# Side-chain choices in a minibinder against Cas2

An exposed β-sheet surface poses a mixed chemical problem: backbone groups need hydrogen-bond partners, nonpolar side chains need cover, and the charges among them need water or a counterpart. Here a 92-residue minibinder meets such a site on the CRISPR-associated endoribonuclease Cas2 from Epsilonproteobacteria. All structures and outcomes below are computed predictions, untested by experiment.

Target sequence: MKLHDYIICYDISDKKRLVKISKLLEKTAARIQYSIYFYPKVAKECIDDLVEKLNKLINQEEDDIRIYKIDIKNSIHLKSGIDLQNPFVI

Starting binder: GPRVYREVKPDMTTYLAEAENGDFLATLTVDKDGNMSAFIAKIEGGSDEDFLLGLETALRIAENNPYRKKNADVIDQLRAAIAAQRAKIAAQ

A model of the two together, with the target as the first chain:
């Protein structure tokens, strides 16, 4: 079974839809930036199930959701005022 | 070149950078207090050149922002990461 790390980027036009989508994502993923959630070590089937749920919530003409497989080990997360010699573990 | 999308809200501004093929490169957020947060992704199977492009794009956004001096730590770390990534590519 292959597990992958994903990020989920979204641009949701309606505030009420945004709240619903954010609540769904918070059940399974961690928010790392505004409009970006990190979903670590999941099987393809899990991400496909999430996509199905997201598609029921979005307005296909107004909203955009993008999902990317990432190599988190070699990615960089920087925040002002954080000691970057000991970065957050994701 | 990279495509950069900007979203301005009352409490934050978010920049999203993508490669020409649509792959994620970076995001940079500036909150209402002027604090920056940047995330630069290495895409699974992605090129070292695209990762460098993400770092460079994030730096350009940060340096051109009015809050650049408040965020010297983020900017210095982006510069260090760029230098390391350039050295990695040059050694290939």
């Amino acid at each position: 079974m292959k597990l992958h790390d994903y990020i989920i980027c979204y641009d949701i036009s309606d505030k009420k839809r945004l709240v619903k989508i954010s609540k769904l994502l918070e059940k399974t993923a961690a928010r790392i930036q505004y409009s970006i959630y990190f979903y670590p070590k999941v099987a393809k089937e899990c991400i496909d199930d999430l996509v199905e749920k997201l598609n029921k919530l979005i307005n296909q003409e107004e909203d955009d959701i993008r999902i990317y497989k990432i190599d988190i080990k070699n990615s960089i997360h920087l925040k002002s005022g954080i000691d970057l010699q000991n970065p957050f573990v994701i | 070149g990279p495509r950069v999308y900007r979203e301005v809200k009352p409490d934050m501004t978010t920049y999203l950078a993508e490669a020409e093929n649509g792959d994620f490169l970076a995001t940079l957020t500036v909150d209402k207090d002027g604090n920056m947060s940047a995330f630069i992704a290495k895409i699974e199977g992605g090129s070292d050149e695209d990762f460098l492009l993400g770092l460079e794009t994030a730096l350009r956004i940060a340096e051109n922002n009015p809050y650049r001096k408040k965020n010297a730590d983020v900017i210095d770390q982006l510069r260090a990461a760029i230098a390391a990534q350039r050295a990695k590519i040059a050694a290939q």

At the start, the binder's fourth strand pairs with the target backbone from Ile76 to Ser80. Each candidate is made from, and compared with, the working design, meaning the best so far. Edited residues always belong to the binder.

## 1. Position 44

The edit is isoleucine in place of Glu44, a loop residue that hydrogen-bonds to target His4 and touches Lys69 and Ile70. The candidate scores far above the start and becomes the working design. Ile44 keeps a backbone bond to target Lys69 and trades His4 for Asp71. Nonpolar contact may help, though contacts also shift elsewhere.

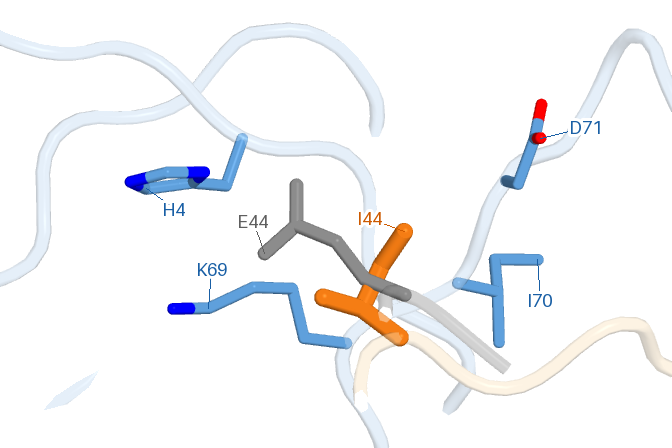
Isoleucine (orange) in place of Glu44 (gray), with target His4, Lys69, Ile70 and Asp71 (blue). Here and below, any dashes link polar atoms that lie close in one sampled model; the text follows the consensus of the predictions, so the two can differ.

## 2. Positions 9, 14 and 44

This candidate has aspartate in place of Lys9 and valine in place of Thr14, both strand residues touching target Tyr34, plus alanine in place of Ile44, beside target Lys69 to Asp71. Predicted affinity is lower, and the edits are dropped. The Tyr34 contacts persist, but Ala44 no longer reaches Asp71, one possible cause.

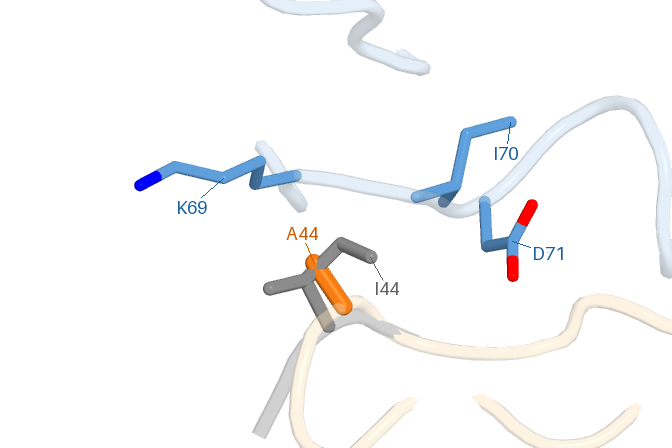
Alanine in place of Ile44, with target Lys69, Ile70 and Asp71.

## 3. Positions 29, 43 and 44

Glutamine goes in place of Thr29, which grazes target Gln33 and Tyr34 from the third strand. The loop takes proline in place of Ile43, which contacts target Tyr68, and glutamate in place of Ile44, beside target Lys69 to Asp71. The candidate is predicted to bind more tightly and becomes the working design.

Gln29 lies against target Gln33 and Tyr34 and hydrogen-bonds to the latter's backbone, while Glu44 regains target His4. Pro43 makes little contact but may stiffen the loop. No single edit can be credited.

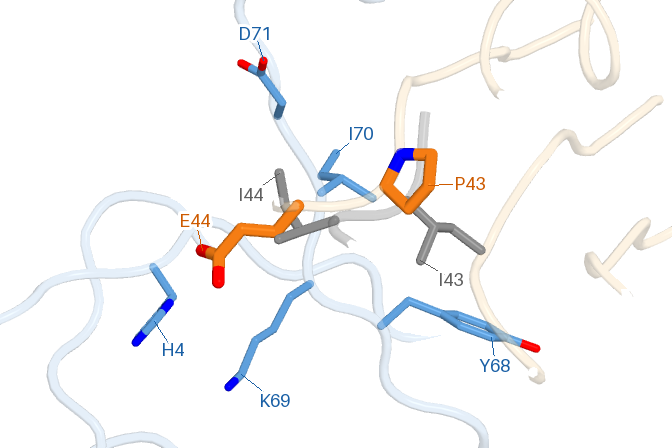
Glutamate in place of Ile44 and proline in place of Ile43, with target His4 and Tyr68 to Asp71.

## 4. Positions 24, 74 and 78

Valine goes in place of Phe24, a loop residue against target Tyr68 and Ile70. The second helix takes serine in place of Val74 and methionine in place of Leu78, which together cover target Leu78 to Ser80. The set is computed to be unfavorable and is discarded. Val24 trades target Ile70 for Ile7, Ser74 loses most contact, and Met78 retains target Leu78. The smaller side chains plausibly bury less surface.

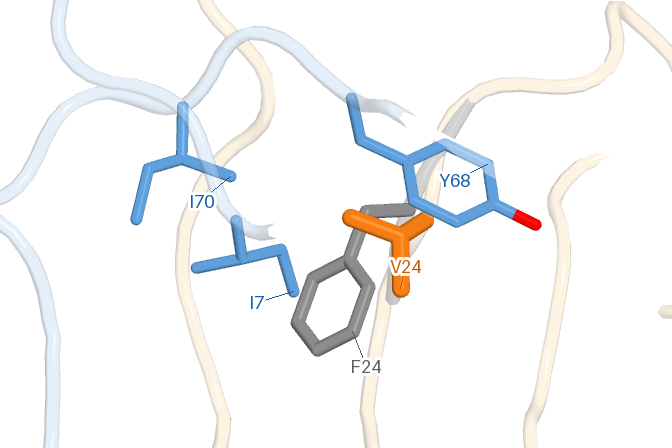
Valine in place of Phe24, with target Ile7, Tyr68 and Ile70.

## 5. Positions 22, 74 and 78

The edits are methionine in place of Gly22, which skims target Tyr68, and, over target Leu78 to Ser80, isoleucine in place of Val74 and asparagine in place of Leu78. Together they are predicted to be neutral, so the working design stands. Met22 remains peripheral, and Ile74 and Asn78 both touch target Leu78. Extra bulk at 74 might offset polarity at 78.

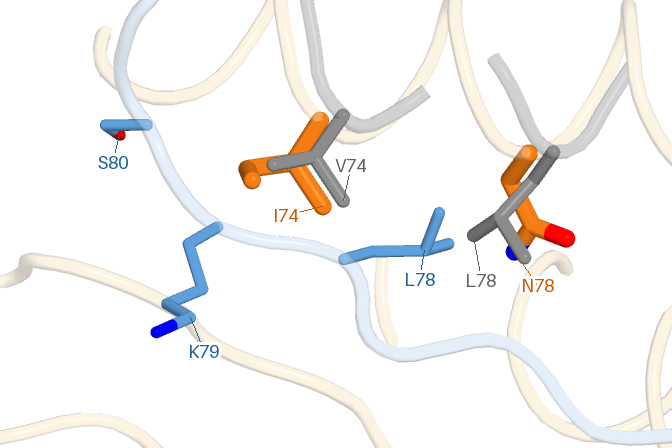
Isoleucine in place of Val74 and asparagine in place of Leu78, with target Leu78, Lys79 and Ser80.

## 6. Position 39

Histidine goes in place of Phe39, which extends from the fourth strand among target Ile7, Ile32, Ile70, Ile72, Ser75 and His77. The candidate is predicted to bind more weakly and is set aside. His39 keeps only Ile32, suggesting that a smaller, polar ring suits this isoleucine-rich pocket poorly.

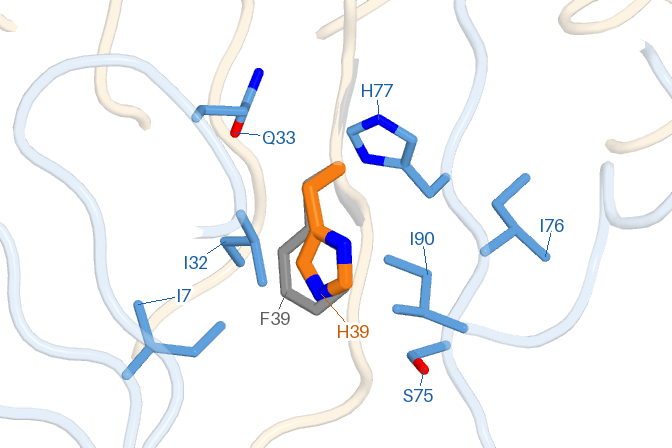
Histidine in place of Phe39, with target Ile7, Ile32, Ser75 and His77.

## 7. Position 27

The third strand takes histidine in place of Thr27, which hydrogen-bonds to target Gln33 and touches Ile36. Predicted affinity is about the same, and threonine stays. His27 preserves both interactions and leans on Gln33, so it probably does the same job.

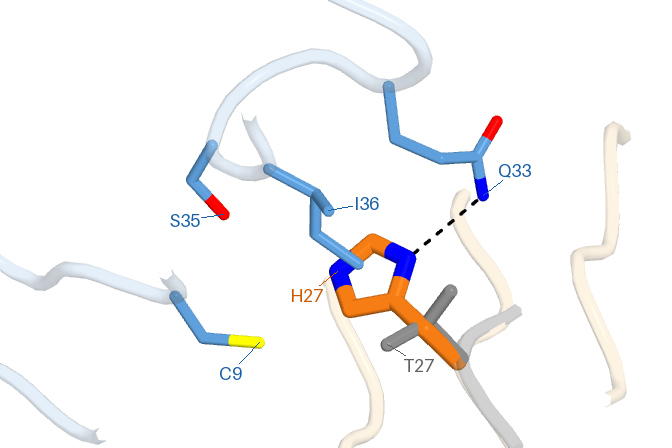
Histidine in place of Thr27, with target Gln33 and Ile36.

## 8. Positions 12, 29 and 44

This candidate has leucine in place of Met12, by target Tyr34; methionine in place of Gln29, bonded to that tyrosine's backbone; and glycine in place of Glu44, bonded to target His4. It scores below the working design and is dropped. Leu12 and Met29 still touch Tyr34, but both hydrogen bonds disappear, and Gly44 keeps only its backbone pairing. Those losses or a looser loop could be responsible.

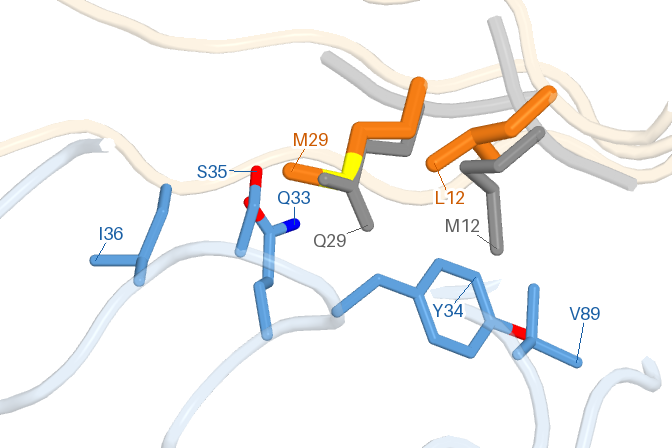
Methionine in place of Gln29 and leucine in place of Met12, with target Gln33, Tyr34 and Ile36.

## 9. Position 43

Phenylalanine goes in place of Pro43, which only brushes target Lys69 to Asp71. Predicted affinity is far lower, so proline stays. Phe43 reaches target Tyr68 and Ile70, but binder Tyr5, Lys9 and Leu16 lose interactions with target Arg66, Asp11 and Tyr68, respectively. Despite some gains elsewhere, the bulky ring may shift how the binder sits.

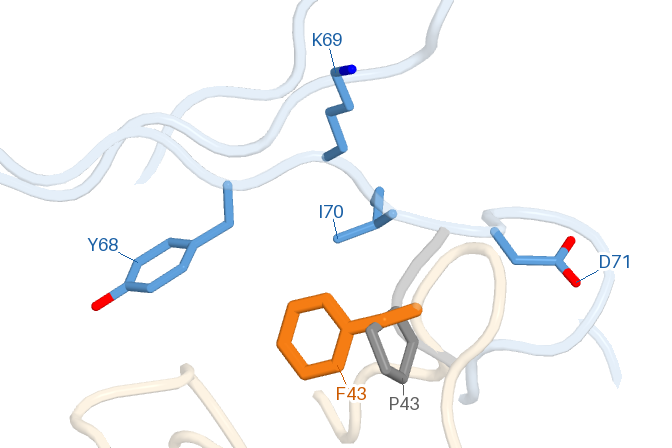
Phenylalanine in place of Pro43, with target Tyr68 to Asp71.

## 10. Position 39

The edit is tyrosine in place of Phe39, whose ring lies among the target's isoleucines, Ser75 and His77. It is predicted to be deleterious and is not kept. Tyr39 hydrogen-bonds to target Ser75 and touches Ile76 but loses Ile72. The new bond may not repay the cost of removing water from the hydroxyl.

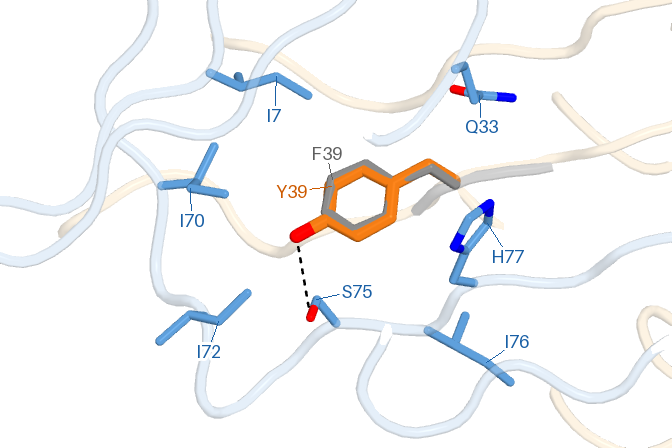
Tyrosine in place of Phe39, with target Ile7, Ile70, Ile72 and Ser75.

## 11. Positions 39, 51 and 88

Glutamine goes in place of Phe39 in the isoleucine pocket. The helices take serine in place of Phe51, which rests on target Asn74 and Ser75, and serine in place of Lys88, which grazes Asn74. The candidate scores far below the working design, which stands. Gln39 retains only target Ile32 and His77, hydrogen-bonding to the latter, and neither serine makes lasting contact. Lost aromatic packing is the likely cause.

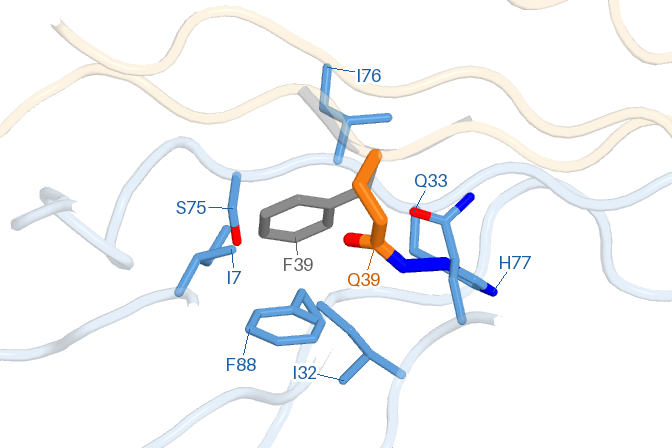
Glutamine in place of Phe39, with target Ile7, Ile32 and His77.

## 12. Positions 24, 42 and 51

The edits are valine in place of Phe24, against target Tyr68 and Ile70; threonine in place of Lys42, backbone-paired with target Asp71 and Asn74; and alanine in place of Phe51, on target Asn74 and Ser75. The candidate is predicted to bind far more weakly and is discarded. Thr42 stays hydrogen-bonded, but Val24 loses Ile70, Ala51 disengages, and binder Ala41 leaves target Ile70 and Ser75. Removing both rings may loosen this region.

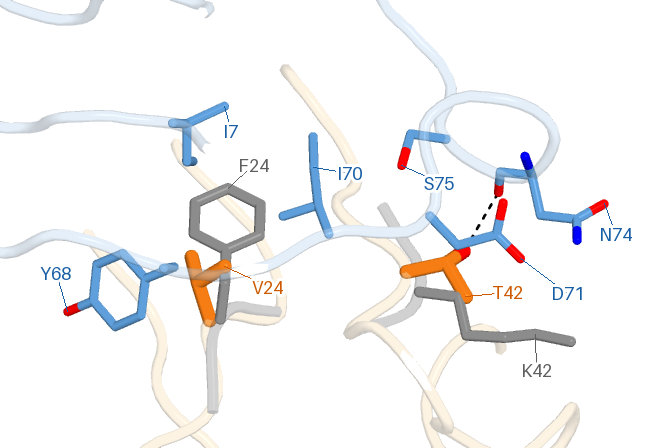
Threonine in place of Lys42 and valine in place of Phe24, with target Tyr68, Ile70, Asp71 and Asn74.

## 13. Position 73

The second helix takes glutamine in place of Asp73, which touches target Ser80 and hydrogen-bonds to the Gly81 backbone. The edit is predicted to be neutral and is not adopted. Gln73 merely skims target Gly81 and Ile82, so the lost bond probably contributes little.

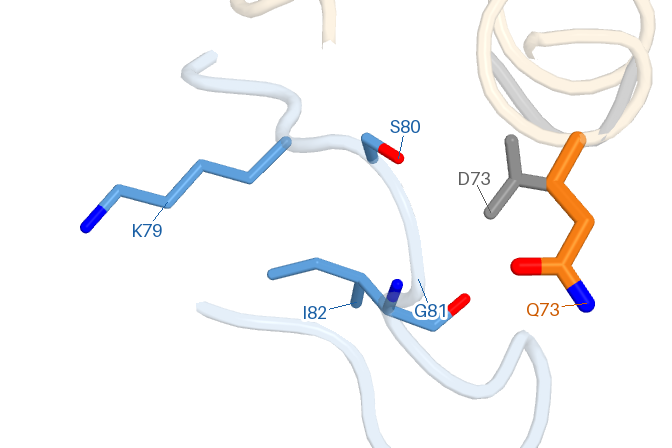
Glutamine in place of Asp73, with target Lys79 to Ile82.

## 14. Positions 7, 36 and 40

Serine goes in place of Glu7, near the like-charged target Asp11, with leucine in place of Met36 and valine in place of Ile40, which pair with target Ser80 and Ile76. Predicted affinity hardly moves, and the working design stays. Ser7 hydrogen-bonds to Asp11, without evident benefit. Both strand pairings survive, presumably because they use backbone atoms.

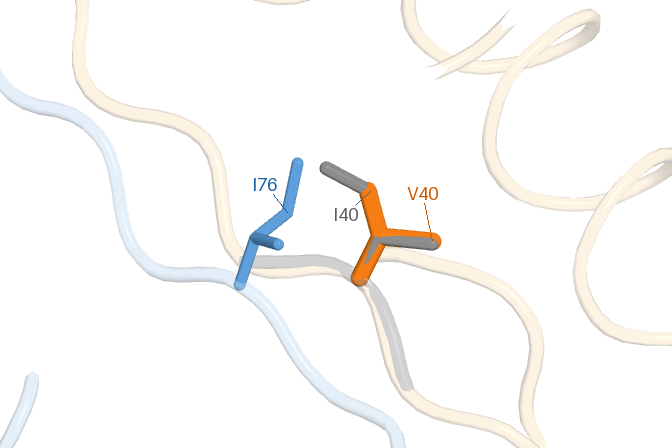
Valine in place of Ile40, with target Ile76.

## 15. Positions 12, 29 and 37

This candidate has serine in place of Met12 and threonine in place of Gln29, both touching target Tyr34, plus aspartate in place of Ser37, hydrogen-bonded to target Gln33. It scores about level with the working design and is not kept. Ser12 still meets Tyr34, Thr29 touches only Gln33, and Asp37 bonds to target His77. Gains and losses may be small or may cancel.

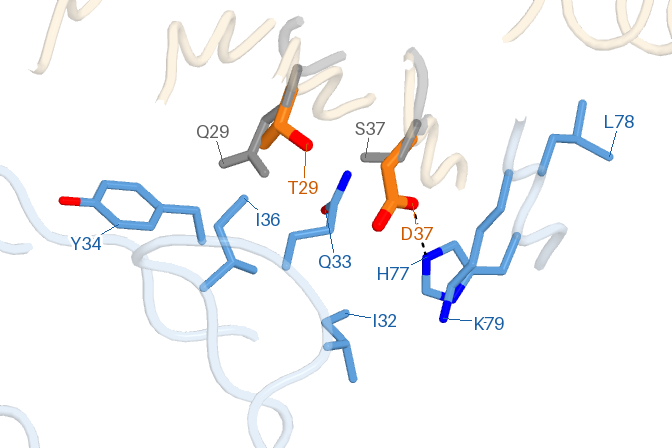
Aspartate in place of Ser37 and threonine in place of Gln29, with target Gln33, Tyr34, His77 and Lys79.

## 16. Positions 7, 29 and 40

The edits are serine in place of Glu7, threonine in place of Gln29 and valine in place of Ile40, which face target Asp11, Tyr34 and Ile76, respectively. The set is computed to be neutral and is left behind. Ser7 bonds to Asp11, Val40 holds Ile76, and Thr29 loses Tyr34, suggesting that the Gln29 hydrogen bond is dispensable.

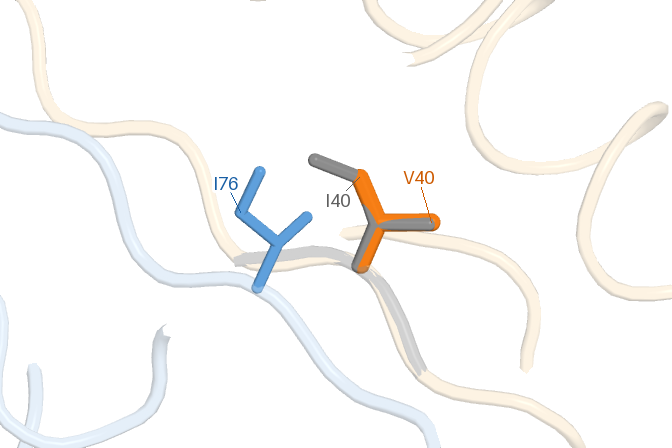
Valine in place of Ile40, beside target Ile76.

## 17. Position 42

Methionine goes in place of Lys42, a loop residue whose backbone bonds to target Asp71 and Asn74. Predicted affinity is essentially unchanged, so lysine stays. Met42 makes the same contacts, implying that the backbone matters more here than the charge.

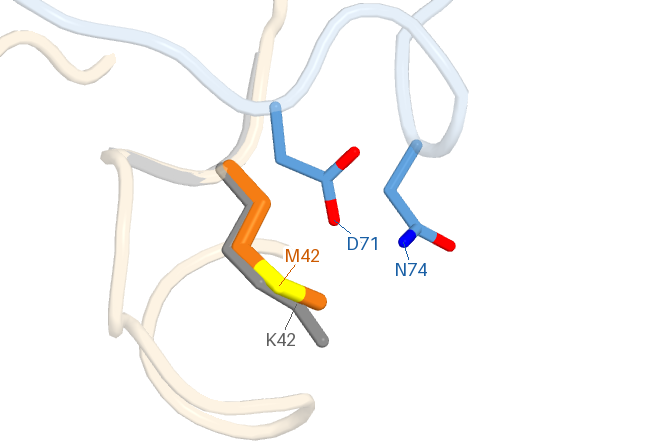
Methionine in place of Lys42, with target Asp71 and Asn74.

## What this target wants from a binder

Candidate 3 is the best overall and scores far above the start, with a confidently predicted interface. It carries glutamine in place of Thr29 and proline in place of Ile43, with position 44 back at glutamate.

Final binder: GPRVYREVKPDMTTYLAEAENGDFLATLQVDKDGNMSAFIAKPEGGSDEDFLLGLETALRIAENNPYRKKNADVIDQLRAAIAAQRAKIAAQ

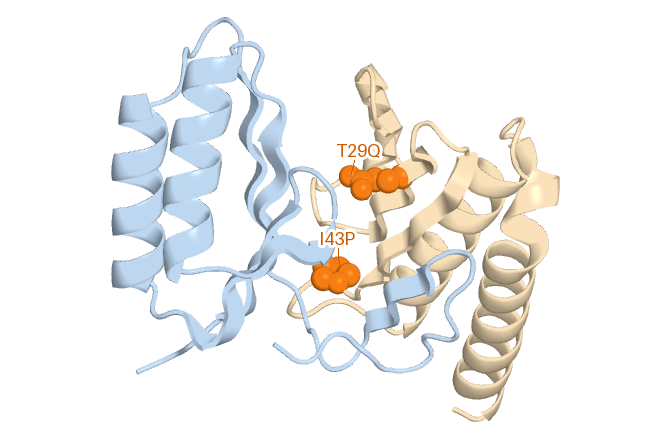
The final complex, with the target pale blue, the binder pale orange and side chains that differ from the start as orange spheres.

The predictions favor a binder whose fourth strand and following loop pair with the target backbone, with Phe39 filling the target's isoleucine pocket. They also favor keeping the binder rings Phe24 and Phe51, although these are changed only alongside other edits.

In the binder loop, proline at 43 is much preferred to phenylalanine. At 44, isoleucine scores far above glutamate next to Ile43 but is untested next to Pro43. Binder positions 27, 42 and 73 tolerate the single edits tried, and Gln29 appears replaceable by threonine.

The predictions argue against polar groups at binder position 39, even a tyrosine hydroxyl, and against a bulky ring at 43. Less certainly, because the evidence comes from combined edits, they disfavor small side chains at 24, 44, 51 and 74.